# Mutating a minibinder against a Bacillales DUF309 protein

The starting design was an 87-residue minibinder that laid its strands across the helices of its target, a DUF309 domain-containing protein from Bacillales. Nothing here was made or assayed: all structures and outcomes were computed.

Target sequence: MYHRLYIEYIYYFNVEQDYYECHEVMEELWLNEGRNRLLQALLQVAVGLHHFRNKNIEGAIRLFEAALAKSTDTWSGELGIDTDKLFTETREYLKKLYTYEKAPFSFYPLHISILDQQLHHAVAACVPKGVAEEDKF

Starting binder: MQKNLSIRRPGGEPAVRLIYKEDMLAITFDASEFKPEDLKKLLEKVGKEKYFDEILKIILENKEKNGINLIIFNIKDGKISFEKVLI

Predicted starting complex, target first:
Amino acid sequence: MYHRLYIEYIYYFNVEQDYYECHEVMEELWLNEGRNRLLQALLQVAVGLHHFRNKNIEGAIRLFEAALAKSTDTWSGELGIDTDKLFTETREYLKKLYTYEKAPFSFYPLHISILDQQLHHAVAACVPKGVAEEDKF
Amino acid sequence: MQKNLSIRRPGGEPAVRLIYKEDMLAITFDASEFKPEDLKKLLEKVGKEKYFDEILKIILENKEKNGINLIIFNIKDGKISFEKVLI
């Protein structure tokens, strides 16, 4: 039911907190899905966390701002997750980043709440493959 | 059909990735790991090596100095257009 790359994005996001791999799988999915705006916003949340973890505060701010500018509607049912919670938490994260120099804080991960039981089970059973191996040198 | 080709560094991370579909060439790269010879190899694999000099020029003129870059090229009737995507 859900695309393999979407299941892997959530697995990397929630289980491994590997935001670079989130970027890899979601970028491929996003390009294949007509550059869908909500998929891009999810991509940008992960890339923003990647930037902050790597001490790039300005990059994190830019990516979170871009993601939040896209979050005008929910995709309930089609994506199977609590997007409102994720974008609310991203906005709270961004607020703290704006004052980072005066009130620095340590990286902390976000967690995507899965609302659809089928998606929850798919992520729990996920053994990620990432991009196709035959397309690599 | 969408093709995904990459050249990776020893840690398994792609240094440059090419996603190819119809007229689109989406090129993702890490600014610190980008090498023109890797781009040339990927373009040869999809039969687009004649555009290498122009694509490389656009990348070098438009890339961010740090981090992950995405530039999406559209090649139609021998003409190249591009879009830099925040990633």

Binder Arg17 formed salt bridges with target Glu24 and Glu27, while binder Ile19, Met24 and Leu70 covered target Trp30 and Leu31. The binder's last residues, Leu86 and Ile87, rested near target Leu63 and Leu43, and its first strand ran beside the target's C-terminal loop. Each design below mutated the baseline, meaning the best binder up to that point.

## 1. p.Glu83Trp

With p.Glu83Trp, the design ranked far lower than the start. Glu83, on the binder's fifth strand, had formed a salt bridge with target Arg35. The tryptophan variant could not be placed reliably on the target, so its contacts were uncertain, but losing the charge pair was a plausible cause.

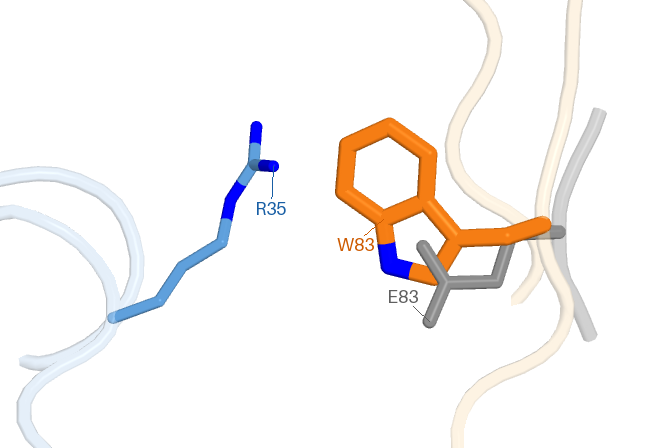
Position 83 in p.Glu83Trp beside target Arg35, with the old side chain gray, the new one orange and the target blue. Each close-up shows one of several predicted models, with close polar atoms joined by dashes; the text goes by what most predictions agree on, which may be fewer bonds.

## 2. p.Arg8Lys, p.Arg17Leu and p.Ala26Ser

The predicted effect of p.Arg8Lys, p.Arg17Leu and p.Ala26Ser together was strongly negative. Leu17, on the second strand, still touched target Glu24 but could not keep the salt bridges to Glu24 and Glu27. Lys8 moved away from target Lys136, and Ser26 hydrogen-bonded to target Glu27. Removing a positive charge from this acidic patch was the likeliest cost, though the mutations were not separated.

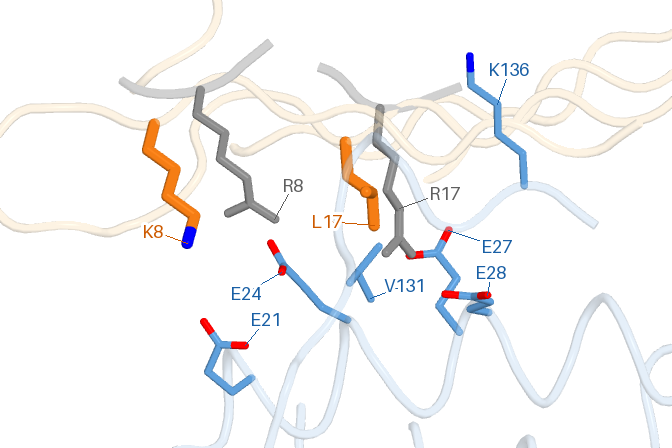
The p.Arg17Leu and p.Arg8Lys sites with target Glu21, Glu24, Glu27 and Lys136.

## 3. p.Leu5Asn

By the model, p.Leu5Asn made the binder much less likely to bind. On the first strand, leucine had only grazed target Asp135, whereas asparagine lay against target Glu134. Binder Ile19 also lost target Leu31. The local contacts explained little; leucine may have supported the binder's own fold.

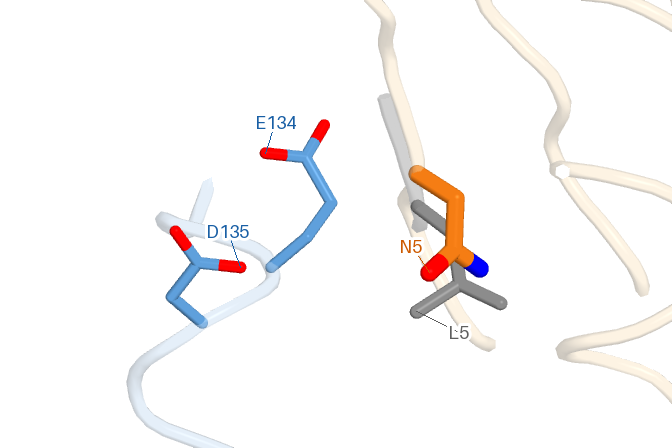
The p.Leu5Asn site next to target Glu134 and Asp135.

## 4. p.Ile87Tyr

The p.Ile87Tyr design ranked far worse. The terminal isoleucine had nestled against target His23 and Leu43. Tyrosine kept those contacts and hydrogen-bonded to target His23 and Glu27, while binder Ile19 came off target Leu31. The added bonds apparently did not pay for fitting a large polar ring here.

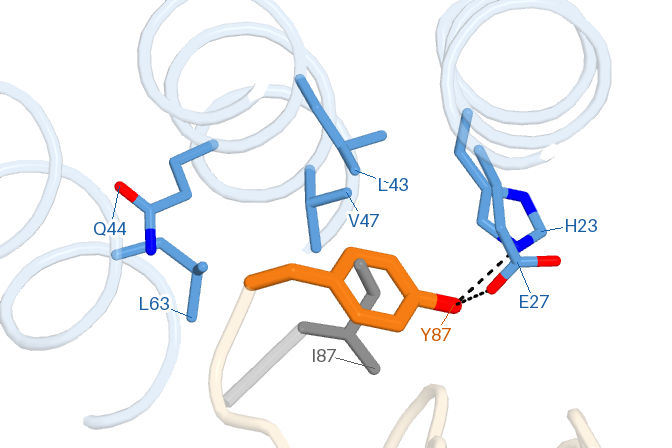
The p.Ile87Tyr site among target His23, Glu27 and Leu43.

## 5. p.Leu70Phe

The mutation p.Leu70Phe lowered the ranking. From the fourth strand, leucine had contacted target Trp30, and phenylalanine reached Glu27 and Leu31 as well. Binder Ile87 lost target His23, suggesting that the ring crowded its neighbours.

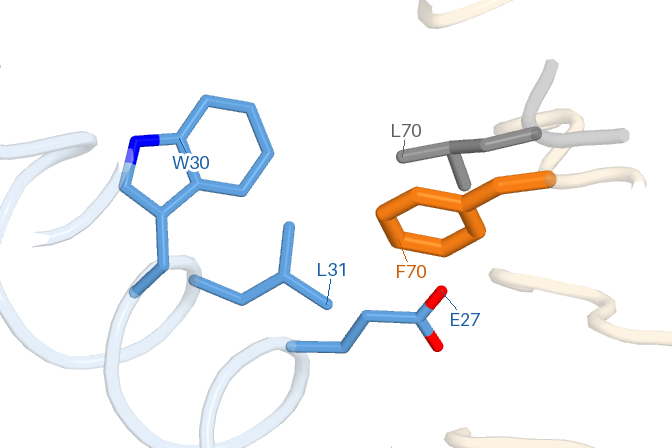
The p.Leu70Phe site facing target Glu27, Trp30 and Leu31.

## 6. p.Leu86Thr

For p.Leu86Thr, the predicted effect was negative. Threonine preserved the backbone hydrogen bond to target Gln44 and the contacts with Arg62 and Leu63, but probably filled this site less well than the longer, nonpolar leucine. Binder Glu64 also lost its salt bridge to target Arg62, and binder Leu70 left target Trp30.

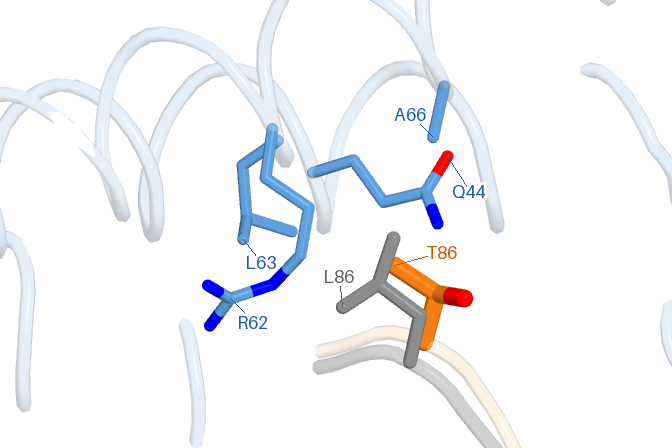
The p.Leu86Thr site with target Gln44, Arg62 and Leu63.

## 7. p.Leu18Ile

Carrying p.Leu18Ile, the design ranked higher and became the baseline. Neither side chain made lasting contact with the target. Next door, binder Ile19 gained target Glu27, while binder Asn4 lost its hydrogen bond to target Glu28. Beta-branched residues suit strands, so isoleucine may have steadied the second strand.

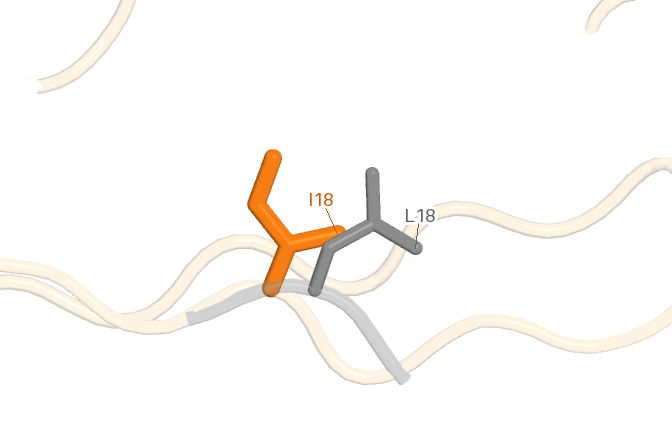
The p.Leu18Ile site, with no target residue near enough to draw.

## 8. p.Lys48Leu

The model judged p.Lys48Leu less likely to bind than the new baseline. This position in the binder's second helix stayed clear of the target with either residue. Hydrogen bonds from binder Gln2 and Asn4 to the target rearranged, but offered no clear explanation.

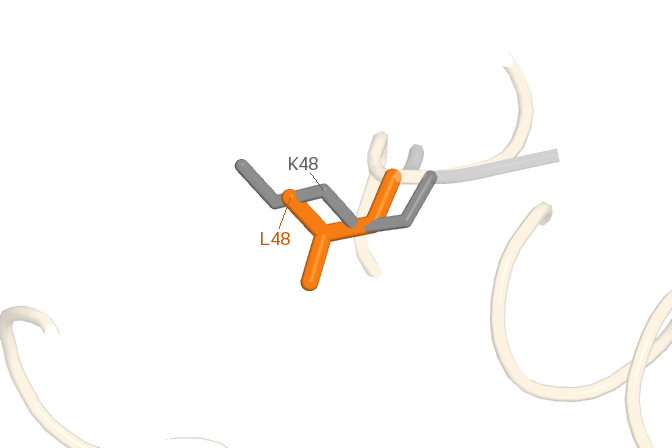
The p.Lys48Leu site, with no target residue within drawing range.

## 9. p.Ala26Phe

With p.Ala26Phe, the ranking fell sharply. Alanine on the third strand had just brushed target Leu31, and phenylalanine pressed against it. Binder Gln2 lost its bonds to the backbone of target Glu28 and Asn32, so the ring may have wedged the surfaces apart.

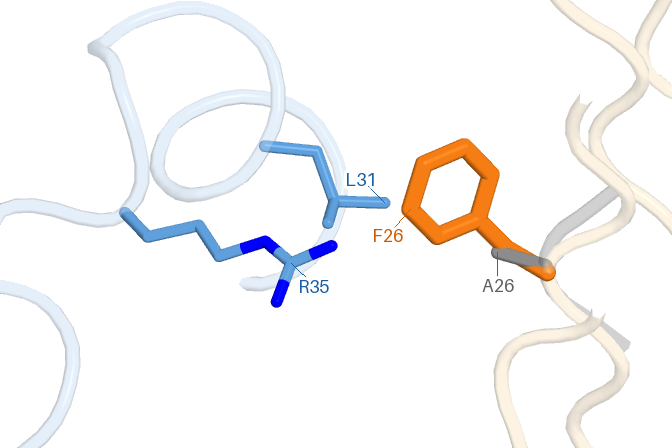
The p.Ala26Phe site near target Leu31 and Arg35.

## 10. p.Pro14Ala, p.Lys21Ile and p.Glu33Tyr

Combining p.Pro14Ala, p.Lys21Ile and p.Glu33Tyr had a positive predicted effect, and all were carried into the baseline. Pro14 had leaned on target Tyr20; Ala14 made a backbone hydrogen bond to it, and binder Glu13 settled against it too. Ile21 reached target Leu31 and Asn32, which lysine had not, extending the nonpolar face of the second strand. Position 33 remained away from the target. No single mutation could be credited.

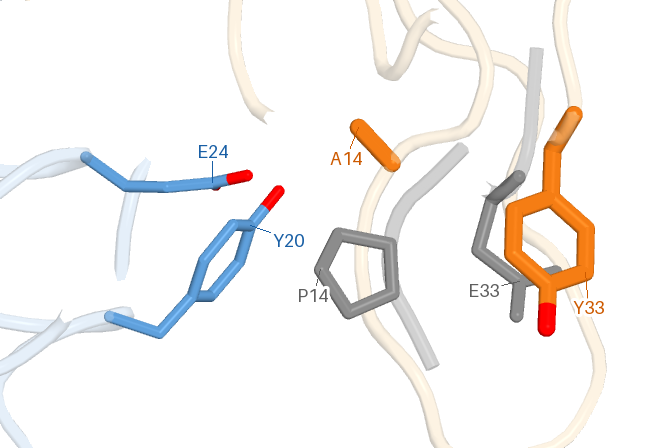
The p.Pro14Ala and p.Glu33Tyr sites, shown with target Tyr20 and Glu24.

## 11. p.Arg17Gln, p.Ile68Pro and p.Leu86Met

The set p.Arg17Gln, p.Ile68Pro and p.Leu86Met ranked worse. Gln17 hydrogen-bonded to target Glu24 but, being neutral, gave up the salt bridges. In its loop, Pro68 touched target His51 instead of Tyr20, while Met86 retained target Arg62 and Leu63. The lost charge was again a suspect, though any of the mutations could have contributed.

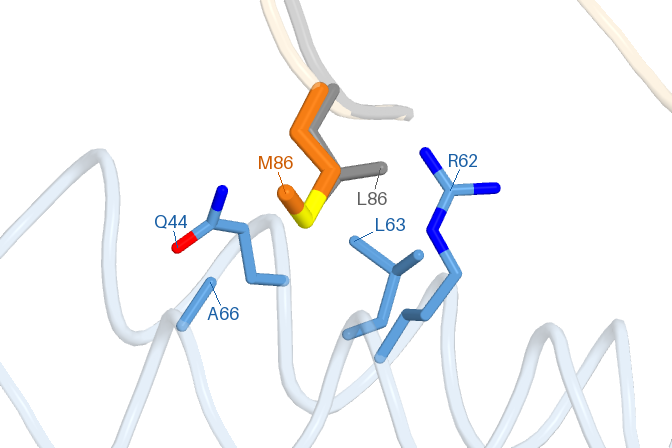
The p.Leu86Met site with target Gln44, Arg62 and Leu63.

## 12. p.Glu13Trp

The p.Glu13Trp variant was far less likely to bind, by the model. Like glutamate, tryptophan in this loop lay against target Tyr20, and it added a hydrogen bond to target His50. Binder Ile68 lost its own contact with Tyr20, perhaps displaced by the indole.

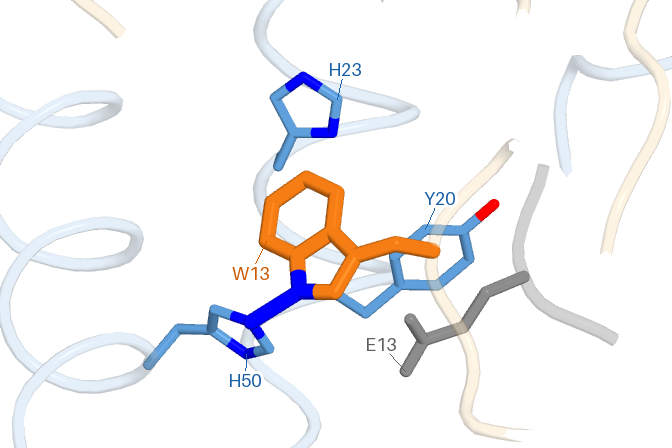
The p.Glu13Trp site beside target Tyr20, His23 and His50.

## 13. p.Glu13Met

At the same position, p.Glu13Met ranked below the baseline. Methionine kept the contact with target Tyr20, and binder Arg8 gained a salt bridge to target Glu21, so the contacts did not explain the drop. Both replacements were uncharged and more hydrophobic, suggesting that this loop preferred a polar or acidic residue.

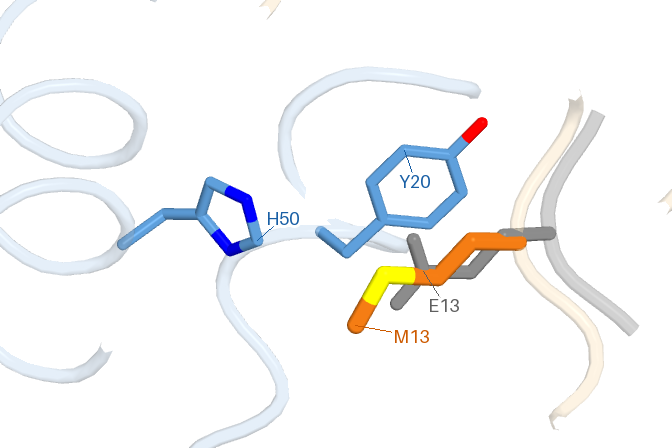
The p.Glu13Met site beside target Tyr20 and His50.

## 14. p.Leu5Lys, p.Ile21Val and p.Leu86Val

Together, p.Leu5Lys, p.Ile21Val and p.Leu86Val ranked far lower. Lys5 lost leucine's contact with target Glu134, and the shorter Val21 no longer reached target Leu31 or Asn32. Val86 stayed against target Arg62 and Leu63, but the binder shifted on the target. Trimming nonpolar surface in several places may have loosened the fit.

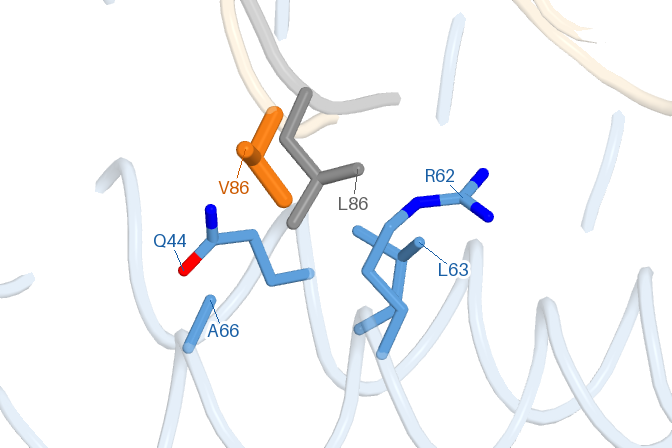
The p.Leu86Val site with target Gln44, Arg62 and Leu63.

## 15. p.Arg17Lys

The ranking hardly moved with p.Arg17Lys, and the baseline kept arginine. Lysine held the salt bridges to target Glu24 and Glu27 without arginine's hydrogen bond to the Glu24 backbone. Set beside the leucine and glutamine designs, this suggested that the charge mattered more than the group carrying it.

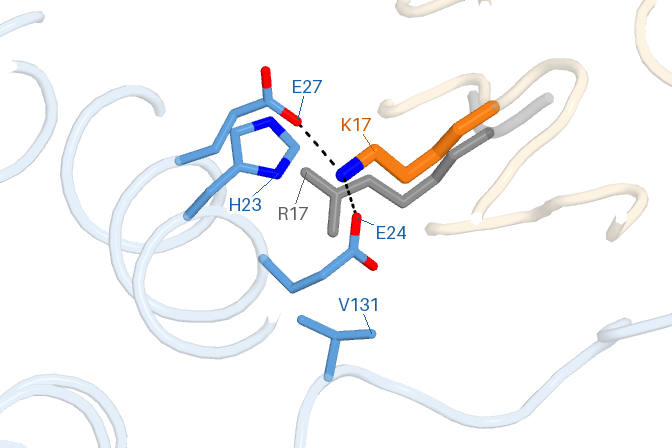
The p.Arg17Lys site facing target Glu24 and Glu27.

## 16. p.Gly67Ser

By the model, p.Gly67Ser made binding more likely, and it joined the baseline. Glycine had made no lasting target contact, and serine only skimmed target His51 and Arg62. However, binder Asn66 and Leu86 gained backbone hydrogen bonds to target Asn56 and Gln40, respectively, and binder Ile68 took over target Val47 from Ile87. Serine, being less flexible than glycine, may have settled the loop.

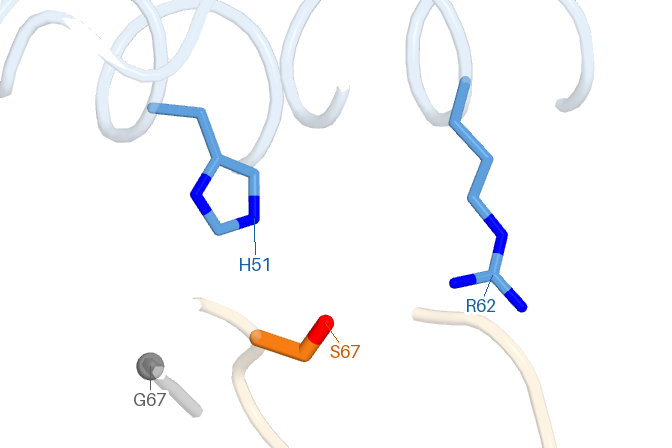
The p.Gly67Ser site near target His51 and Arg62.

## 17. p.Ile72Trp

A large negative effect was predicted for p.Ile72Trp. Isoleucine on the fourth strand had touched target Arg35, and tryptophan spread onto Trp30 and Leu31 too. Binder Met24 lost target Leu31, and binder Ile21 and Asn66 lost target Asn32 and Asn56. The indole seemed to compete for an already occupied surface.

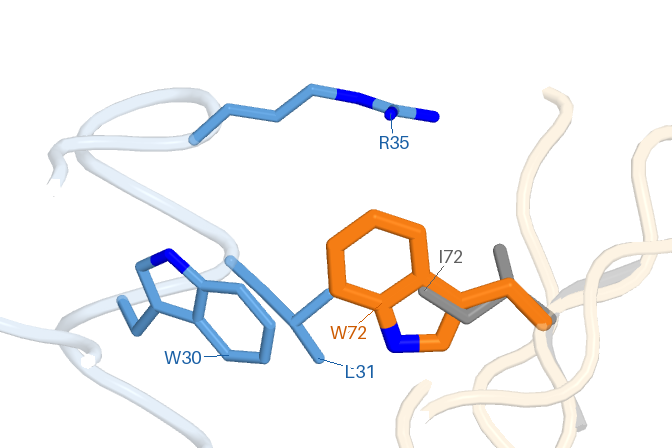
The p.Ile72Trp site against target Trp30, Leu31 and Arg35.

## 18. p.Arg8Tyr

The p.Arg8Tyr design ranked about level with the baseline and was not kept. Arginine had by then formed a salt bridge with target Glu24, whereas tyrosine made only glancing contact with target Glu24, Val131 and Lys136. That bridge appeared dispensable, perhaps because binder Arg17 already paired with the same glutamate.

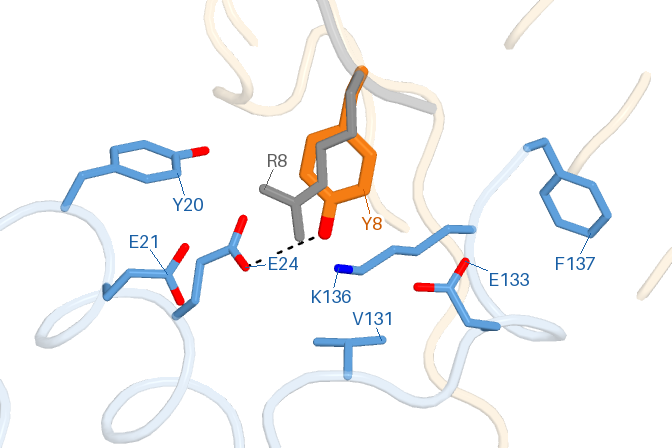
The p.Arg8Tyr site with target Glu24, Val131 and Lys136.

## 19. p.Asn4Arg, p.Arg17Thr and p.Leu86Trp

With p.Asn4Arg, p.Arg17Thr and p.Leu86Trp, the design ranked far worse. Arg4 replaced a hydrogen bond to target Glu28 with salt bridges to Glu24 and Glu28. Thr17 only hydrogen-bonded to target Glu24, and Trp86 lost target Leu63 and the bond to Gln40. The new charge pairs apparently could not offset the other changes, whose separate costs were unknown.

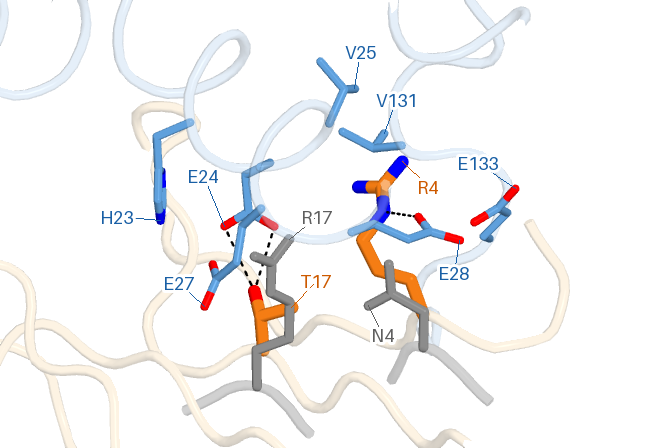
The p.Asn4Arg and p.Arg17Thr sites facing target Glu24, Glu27 and Glu28.

## The best design

Design 16 was the best overall, carrying p.Pro14Ala, p.Leu18Ile, p.Lys21Ile, p.Glu33Tyr and p.Gly67Ser. It ranked far above the start, and its interface was predicted with confidence.

Final binder: MQKNLSIRRPGGEAAVRIIYIEDMLAITFDASYFKPEDLKKLLEKVGKEKYFDEILKIILENKEKNSINLIIFNIKDGKISFEKVLI

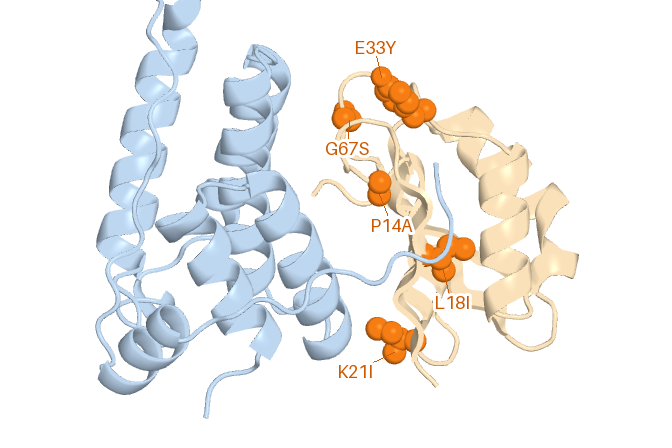
The final complex, with the target pale blue, the binder pale orange and side chains that differ from the start as orange spheres.

## What the predictions favored

The predictions favored a positive side chain, arginine or lysine, at binder position 17, facing target Glu24 and Glu27. Every design without one ranked lower, although each carried other mutations too. They also favored keeping binder Glu83 opposite target Arg35 and binder Glu13 beside target Tyr20. Binder Gln2, Asn4 and Thr28 supplied further hydrogen bonds to the acidic helix.

Target Trp30 and Leu31 were best covered by modest nonpolar side chains: binder Ile19, Ile21, Met24, Ala26, Leu70 and Val85, with Ile72 alongside at target Arg35. Binder Leu86 suited target Arg62 and Leu63, and binder Ile87 suited target Leu43. Leucine was also preferred at binder position 5. Small changes off the main contact surface helped as well, namely isoleucine at binder position 18 and serine at 67.

The clearest thing to avoid was added aromatic bulk at the interface. Rings at binder positions 13, 26, 70, 72, 83 and 87 each lowered the ranking, even where they added contacts, while tyrosine was tolerated at the peripheral position 8. In the model, this target preferred matched charges and a close aliphatic fit.